The target is a MIP18 family-like domain-containing protein from Sphingobacteriaceae. Its site is a surface of several loops and neighboring helical segments, here engaged by a 119-residue nanobody (VHH).

Target sequence: MKIDLTKPEASDQLKAVQVLMLVMDPELGINIVDMGLIYDINLTDPSRIVVTMTLSSSYCPMGDSIVHGVEKTLQQQFPQRAIIIELVWDPIWTPDRISEEGKSLLERE

Starting nanobody: QVQLVESGGGLVQAGGSLRLSCAASGSSSSINTMGWYRQAPGKQRELVATILSRGNIIYADSVKGRFTISRDNAKNTVYLQMNSLKPEDTAVYYCRHRDIDDDTVTDYWGQGTQVTVSS

A model of the two together, with the target as the first chain:
């Protein structure tokens, strides 16, 4: 996900990314941002946050827990905004979406 | 509880192949991952390959194209086919079963099997 640092909402986007790193995928044991599940965070409208995200498969057994974690974490940080989750399956998630930091985290015990 | 038995390790010349197996027994959650880690003397344990519960596979960059992980769910067994082995692949290889039951994550580890690659 790319952030345009010239936009007035960039500071809030960076904050949103930081708090979403608290949401963990239980199968990989890494946060969902480094896993590459977050495709976009739109804060252009000050009344809401629209998160475009995916899961590792359409039959992900932990999917409801992850989506709930996203909503809860963002609602706590941005209590005046409505949190809207757009769960998408295109583009499909693959392990190639894992960040370099995510790969480093997977190697640690 | 899950018990893991690894087999297939040994001594092989560089360029050779080995196939590791890890059979899981006992009581397991239906949501689980299985994979291989390795630890060389004086190094941290590192991921080699893992299969997620829905079939996605993750390889360490150092083994991509040389190693292939596969899983037989009916036998609750995971395999690691290691081709084009190098001396730097020398390590104790550990099977890991990660069991996920109602937000509880439990990792089970095998005893390890030695792989030694000679030049």
């Amino acid at each position: 996900m790319k952030i345009d640092l010239t936009k007035p909402e960039a500071s809030d986007q960076l904050k949103a990314v930081q708090v979403l790193m608290l949401v963990m995928d239980p199968e990989l044991g890494i946060n969902i941002v480094d896993m590459g599940l977050i495709y976009d965070i739109n804060l252009t409208d000050p009344s809401r946050i629209v998160v475009t995200m995916t899961l590792s498969s359409s039959y992900c057994p932990m999917g409801d827990s992850i989506v709930h974690g996203v909503e809860k974490t963002l609602q706590q940080q941005f209590p005046q905004r409505a949190i809207i989750i757009e769960l998408v399956w295109d583009p499909i998630w693959t392990p190639d979406r894992i960040s370099e930091e995510g790969k480093s985290l997977l190697e640690r015990e | 509880q899950v018990q893991l038995v690894e087999s297939g390790g040994g001594l092989v010349q560089a360029g050779g192949s080995l196939r590791l197996s890890c059979a899981a027994s006992g009581s397991s959650s239906s949501i689980n991952t299985m994979g291989w880690y390795r630890q060389a003397p004086g190094k941290q344990r590192e991921l080699v390959a893992t299969i997620l519960s829905r079939g996605n596979i993750i390889y360490a960059d150092s083994v991509k194209g040389r190693f292939t992980i596969s899983r037989d769910n009916a036998k609750n067994t995971v395999y690691l086919q290691m081709n084009s082995l190098k001396p730097e692949d020398t390590a104790v290889y550990y099977c890991r079963h990660r069991d996920i039951d109602d937000d509880t994550v439990t990792d089970y580890w095998g005893q390890g099997t030695q792989v030694t690659v000679s030049s």

Numbering runs sequentially along each chain rather than by an antibody scheme. The site covers target P26–G29, S56–M62, W93–P95, I98 and L106–E109. All structures and binding outcomes here are computational predictions, and none has been measured. Every replacement is in the nanobody, and each mutant is made from, and compared with, the best design so far.

R54E/D102Y changes R54 in CDR2, which lies against target Y59 and hydrogen-bonds to its backbone, and D102 in CDR3, which has no steady contact. The mutant is a better predicted binder and is carried forward. E54 rests on target S57, Y102 stays free, and nanobody L52 and N56 gain contact with target W93 and P95, respectively. That extra packing may help, although E54 sits near the like charge of target E27 and neither replacement can be credited alone.

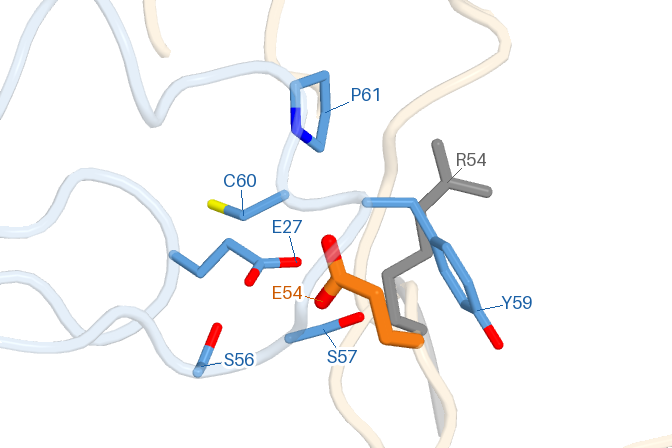
R54E near target E27, S57 and Y59, with the old side chain gray, the new one orange and target residues blue. The close-ups each come from a single predicted structure, whose polar contacts are dashed; the text counts only contacts that most of the models share.

E54R/N56F restores the arginine beside target S57 and replaces CDR2's N56, which touches target W93 and P95 and hydrogen-bonds to the backbone of target S56. The pair is expected to reduce affinity. F56 keeps the ring contacts but cannot form the hydrogen bond, which R54 now supplies, and nanobody I58 loses target I98. Either replacement could be responsible.

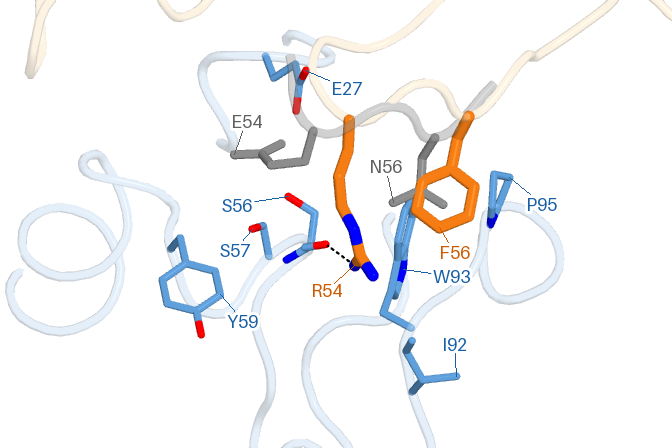
E54R/N56F with target S56, S57, W93 and P95.

E54R/I100V combines the same reversion with a shorter side chain at CDR3's I100, which lies against target P26, E27 and M62. It is predicted to impair binding severely. R54 touches target S57 and Y59, while V100 no longer reaches M62, suggesting that lost nonpolar contact is part of the cost.

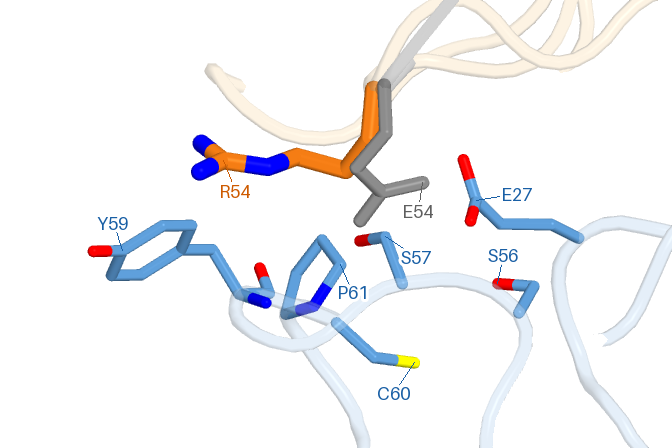
E54R with target S57 and Y59.

E54L/I100V instead puts leucine beside target S57, with the same shortening over target P26, E27 and M62. This is a much poorer predicted binder. L54 only grazes target S57 and C60, V100 again misses M62, and nanobody L52 loses target W93. Removing the like charge near target E27 does not rescue the mutant, perhaps because leucine finds little to pack against.

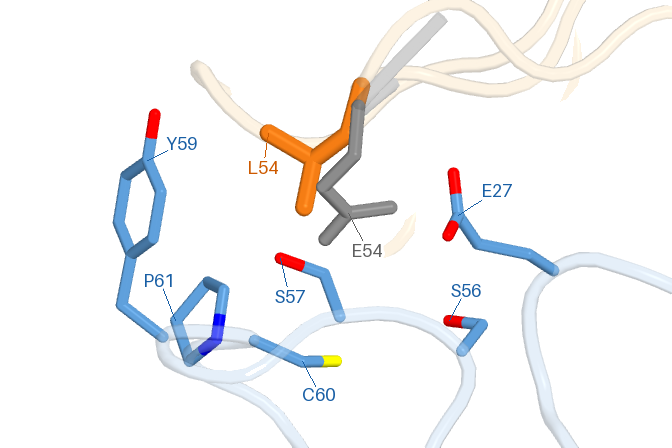
E54L with target E27, S57 and C60.

I31E/I57Y alters I31 in CDR1, which contacts target P61, and I57 in CDR2, which brushes target P95. Affinity is expected to fall. E31 hydrogen-bonds to target S57 and touches C60 and P61, but brings another negative charge close to target E27. Y57 remains peripheral, and nanobody N56 loses target W93. Repulsion is a plausible cause, though it is not isolated.

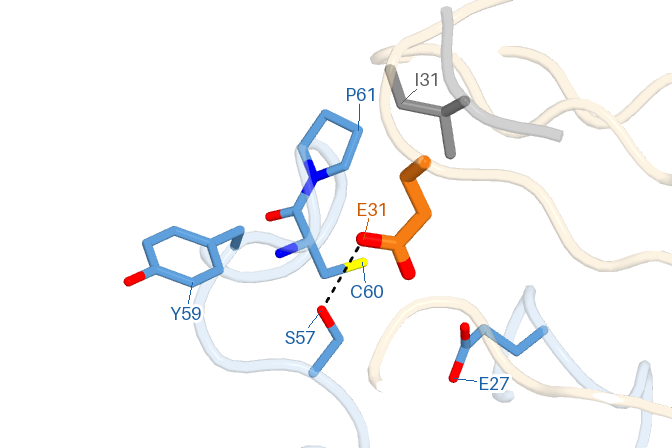
I31E with target E27, S57, C60 and P61.

L52A/N56L changes two CDR2 residues: L52 contacts target E27, L28 and W93, while N56 meets target S56, W93 and P95. The mutant is predicted to impair binding greatly, and no reliable complex emerges. Alanine probably leaves a gap where leucine bridged two target loops, and L56 has no polar side chain to offer the backbone of S56.

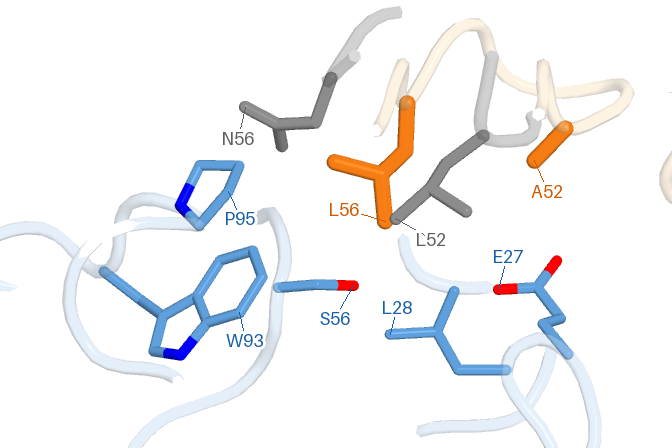
L52A/N56L with target E27, L28, S56, W93 and P95.

R98M/V105M acts on CDR3, where R98 hydrogen-bonds to the backbone of target E27 and forms a salt bridge with target E109, and V105 rests on target P26. A large reduction in affinity is expected, and the binding arrangement becomes uncertain. Methionine cannot reproduce arginine's polar interactions with this acidic surface, a likely cost, although V105M may contribute too.

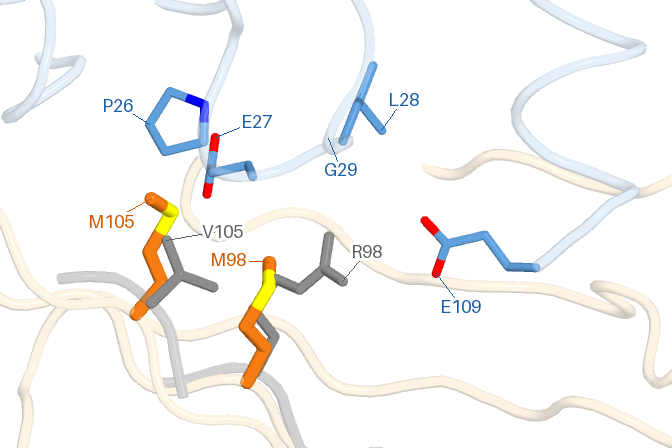
R98M/V105M laid onto the earlier design's pose, with target P26, E27 and E109.

L52I/E54A moves the branch point of the side chain touching target E27, L28 and W93, and trims the glutamate on target S57. The result is a poorer predicted binder. I52 retains E27 and L28 but misses W93, and A54 scarcely meets target S56 and S57. Nanobody N56 and I58 also lose target P95 and L106, respectively, which points to looser packing along CDR2.

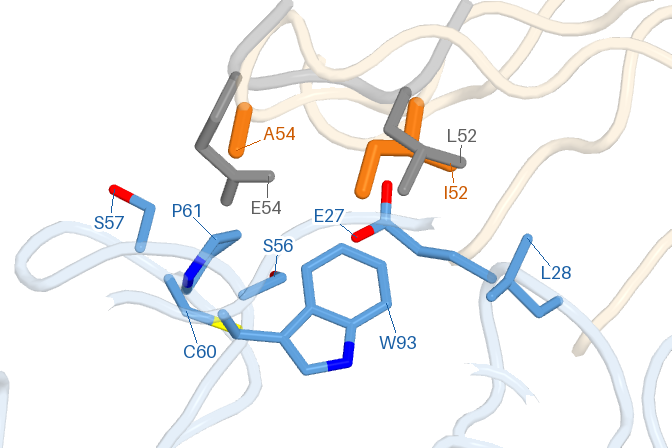
L52I/E54A with target E27, L28, S57 and W93.

E54G/I100V removes the side chain on target S57 and shortens the one over target P26, E27 and M62. It is predicted to impair binding. G54 makes only glancing contact with S57, and V100 keeps P26 and M62 but loses E27. The penalty is smaller than in the other I100V mutants, so glycine appears better tolerated at 54 than arginine or leucine in this background.

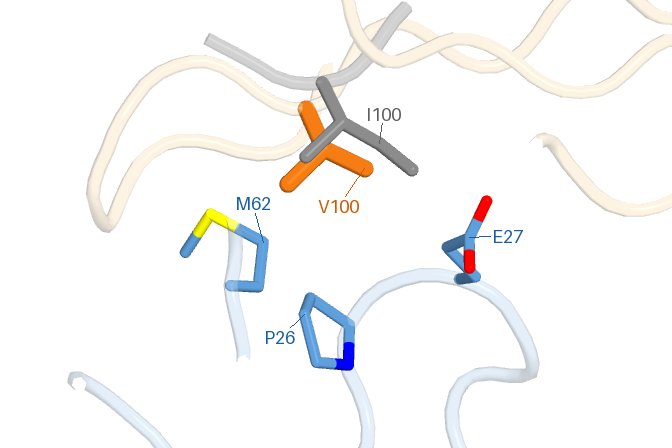
I100V with target P26, E27 and M62.

M34W/T104G replaces M34 in CDR1 and T104 in CDR3, neither of which steadily touches the target. The pair is expected to enhance affinity and joins the best design so far. W34 makes no steady contact, G104 brushes target M62, and nanobody I100 extends its contact to target P61. The effect may be indirect, through loop shape, but the contacts do not show which replacement matters.

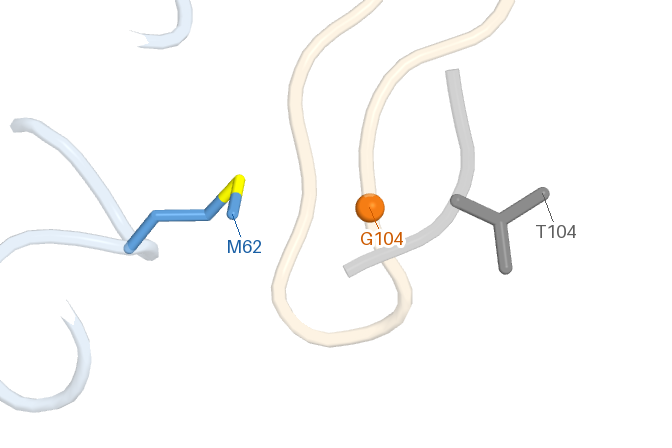
T104G with target M62.

I31H replaces the CDR1 isoleucine, which by now lies against target Y59 and P61. It is predicted to improve binding and is kept. H31 gives up Y59, hydrogen-bonds to target E27 and packs against C60 and P61. Histidine probably suits this spot because its ring offers both a flat packing surface and a hydrogen-bond donor, without a negative charge.

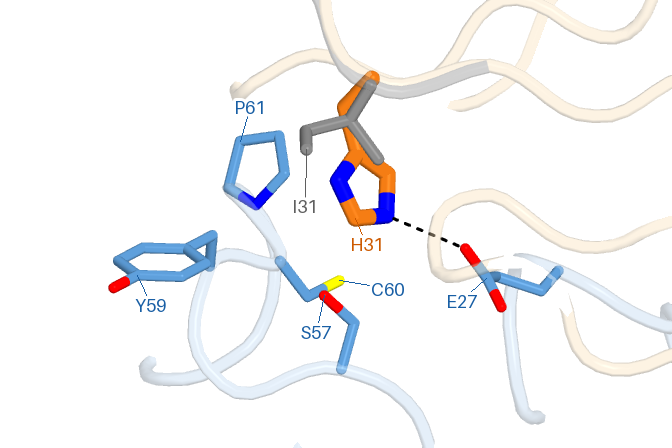
I31H with target E27, Y59, C60 and P61.

R98E reverses the charge of the CDR3 arginine that lies along target E27 and hydrogen-bonds to its backbone. It is a far poorer predicted binder, with no dependable placement on the target. Glutamate likely removes a donor and adds repulsion near target E27 and E109. As a single replacement, it shows that position 98 matters in its own right.

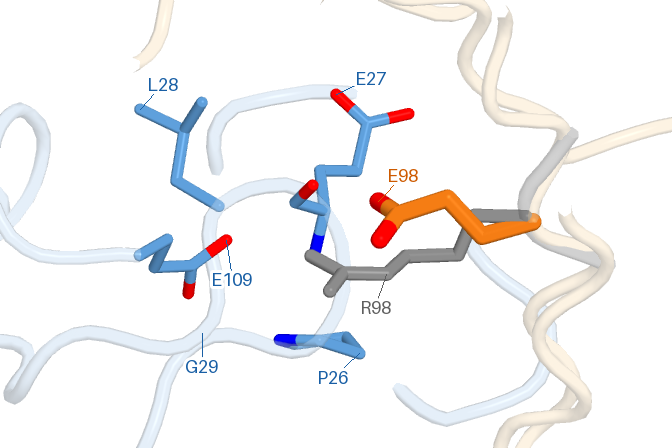
R98E laid onto the earlier design's pose, with target E27 and E109.

L52F/I100T enlarges the residue against target E27, L28 and W93, and puts a smaller, polar one over target P26, E27, P61 and M62. Affinity is expected to drop sharply. F52 keeps the leucine's partners, but T100 loses P26 and E27. Nanobody T33 loses its packing on E27 and S53 its hydrogen bonds to it, so the fit around this glutamate seems disrupted.

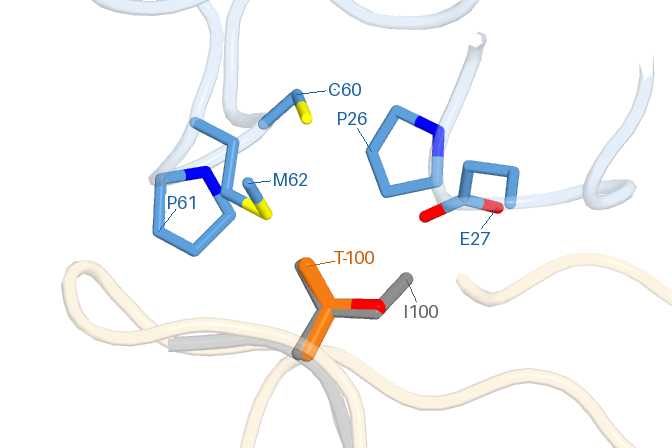
I100T with target P26, E27, P61 and M62.

H31R/L52N replaces the histidine contacting target E27, C60 and P61 and the leucine contacting target E27, L28 and W93. The prediction is for greatly impaired binding. R31 forms a salt bridge with E27 and a hydrogen bond to target S56, and N52 also hydrogen-bonds to E27. However, position 52 loses L28 and W93, and nanobody T33 and S53 lose their hold on E27. The new polar contacts apparently cannot make up for those displaced.

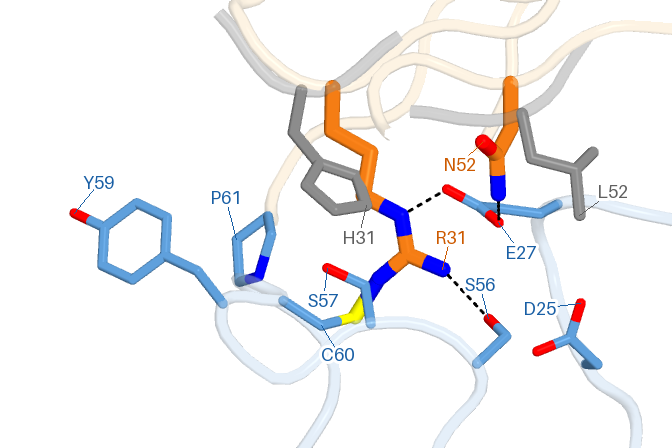
H31R/L52N with target E27, S56, C60 and P61.

S53L replaces a CDR2 serine that hydrogen-bonds to target E27 through its backbone and side chain. It is expected to reduce affinity substantially. L53 keeps the backbone bond, adds one to target Y59 and packs against target E27, S57 and C60. Meanwhile, nanobody H31 loses its bond to E27 and its contact with C60, and T33 loses its packing on E27. The bulkier side chain probably crowds out its neighbors.

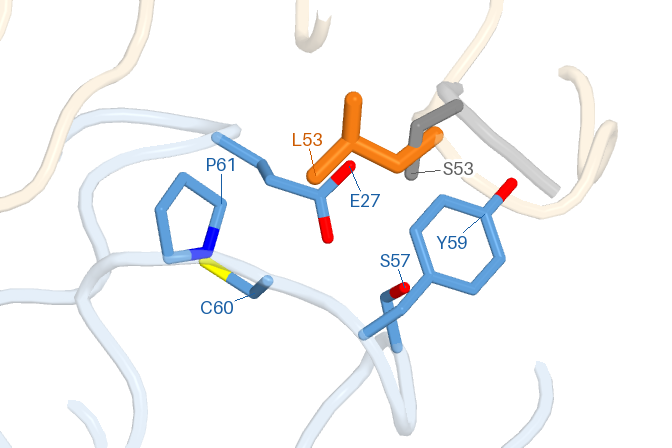
S53L with target E27, S57, Y59 and C60.

S53G/I100T removes the hydroxyl bonded to target E27 and again places threonine over target P26, E27, P61 and M62. This mutant is a much poorer predicted binder. G53 retains the backbone bond, T100 loses P26 and E27, and nanobody E54 loses a hydrogen bond to target S57. Both I100T mutants shed the same contacts at 100, making threonine a suspect, though it is never tested alone.

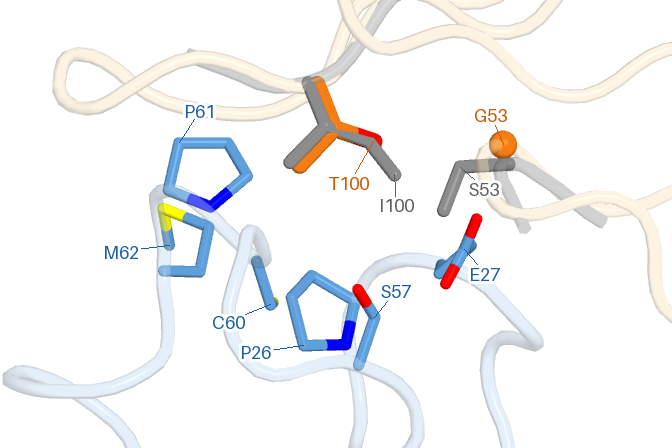
S53G/I100T with target P26, E27, P61 and M62.

N56W/I58G changes the asparagine against target W93 and P95, and CDR2's I58, which contacts target L28, P95, I98 and L106. It is predicted to impair binding severely, and the complex cannot be modelled with confidence. Glycine presumably leaves that hydrophobic patch uncovered, and tryptophan may be too large at 56.

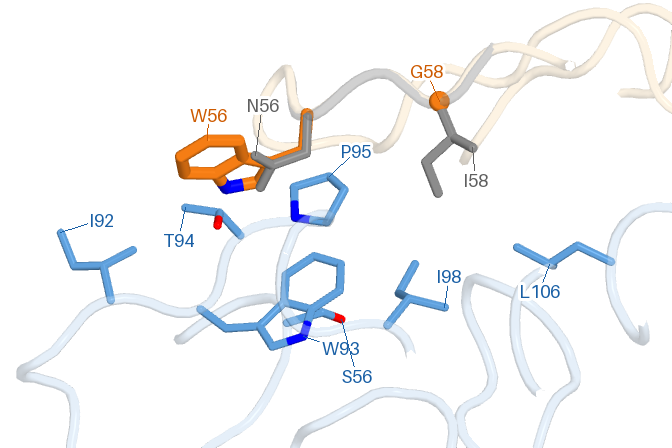
N56W/I58G laid onto the earlier design's pose, with target W93, P95, I98 and L106.

D101R reverses the charge of a CDR3 residue that only skims target P61 and M62. Predicted affinity is essentially unchanged, and the replacement is not kept. R101 is just as peripheral, which may explain the indifference to charge. Nanobody H31 loses its hydrogen bond to target E27, so that bond may not be the whole reason histidine helps.

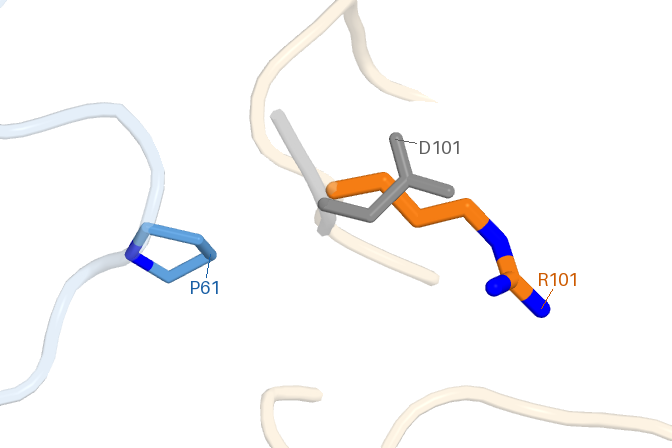
D101R with target P61.

S53P/D101E replaces the serine hydrogen-bonded to target E27 and lengthens the aspartate skimming target P61 and M62. It is a comparable predicted binder and is not carried forward. P53 trades the hydrogen bonds for packing on E27, and E101 stays marginal. Nanobody T33 and R98 gain bonds to the backbones of target E27 and P26, respectively, which may compensate. Serine's bonds therefore seem replaceable by a compact residue that still packs.

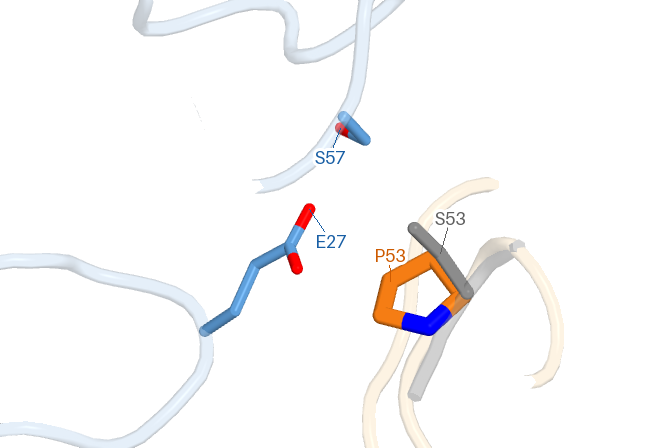
S53P with target E27 and S57.

The best design overall carries I31H/M34W/R54E/D102Y/T104G. It is a far better predicted binder than the starting nanobody, and its interface is modelled with confidence.

Final nanobody: QVQLVESGGGLVQAGGSLRLSCAASGSSSSHNTWGWYRQAPGKQRELVATILSEGNIIYADSVKGRFTISRDNAKNTVYLQMNSLKPEDTAVYYCRHRDIDYDGVTDYWGQGTQVTVSS

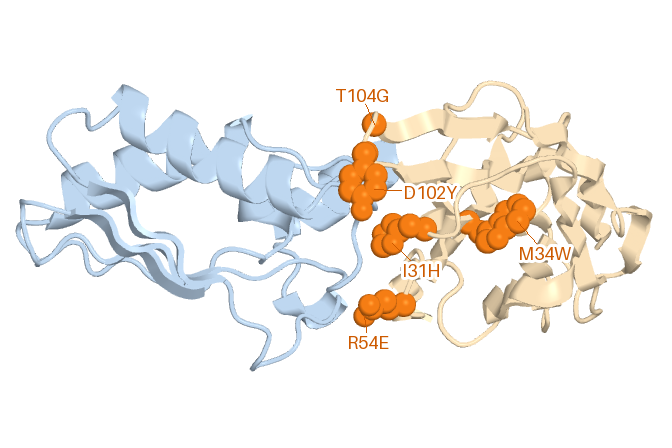
The whole final complex, with the target pale blue, the nanobody pale orange and side chains that differ from the start as orange spheres.

The predictions favor a binder that surrounds target E27 with closely fitting side chains and hydrogen-bond donors: histidine at nanobody position 31, threonine at 33, a compact serine or proline at 53, and arginine at 98. They also favor nonpolar cover on either side. Nanobody L52 reaches target L28 and W93, I58 covers target L28, P95, I98 and L106, and I100 spans target P26, P61 and M62, although replacements at these positions are only seen in pairs. Glutamate at 54, against target S57, and asparagine at 56, against target W93 and P95, are the preferred choices on similarly paired evidence. Framework Y37 and CDR3's R96 meet target E109 but are untested, while position 101 tolerates either charge.

The predictions argue against negative charge at 98 and probably at 31, leucine-sized bulk at 53, and smaller or more polar residues at 52, 58 and 100. An added salt bridge or hydrogen bond is not expected to help if it costs the packing around target E27.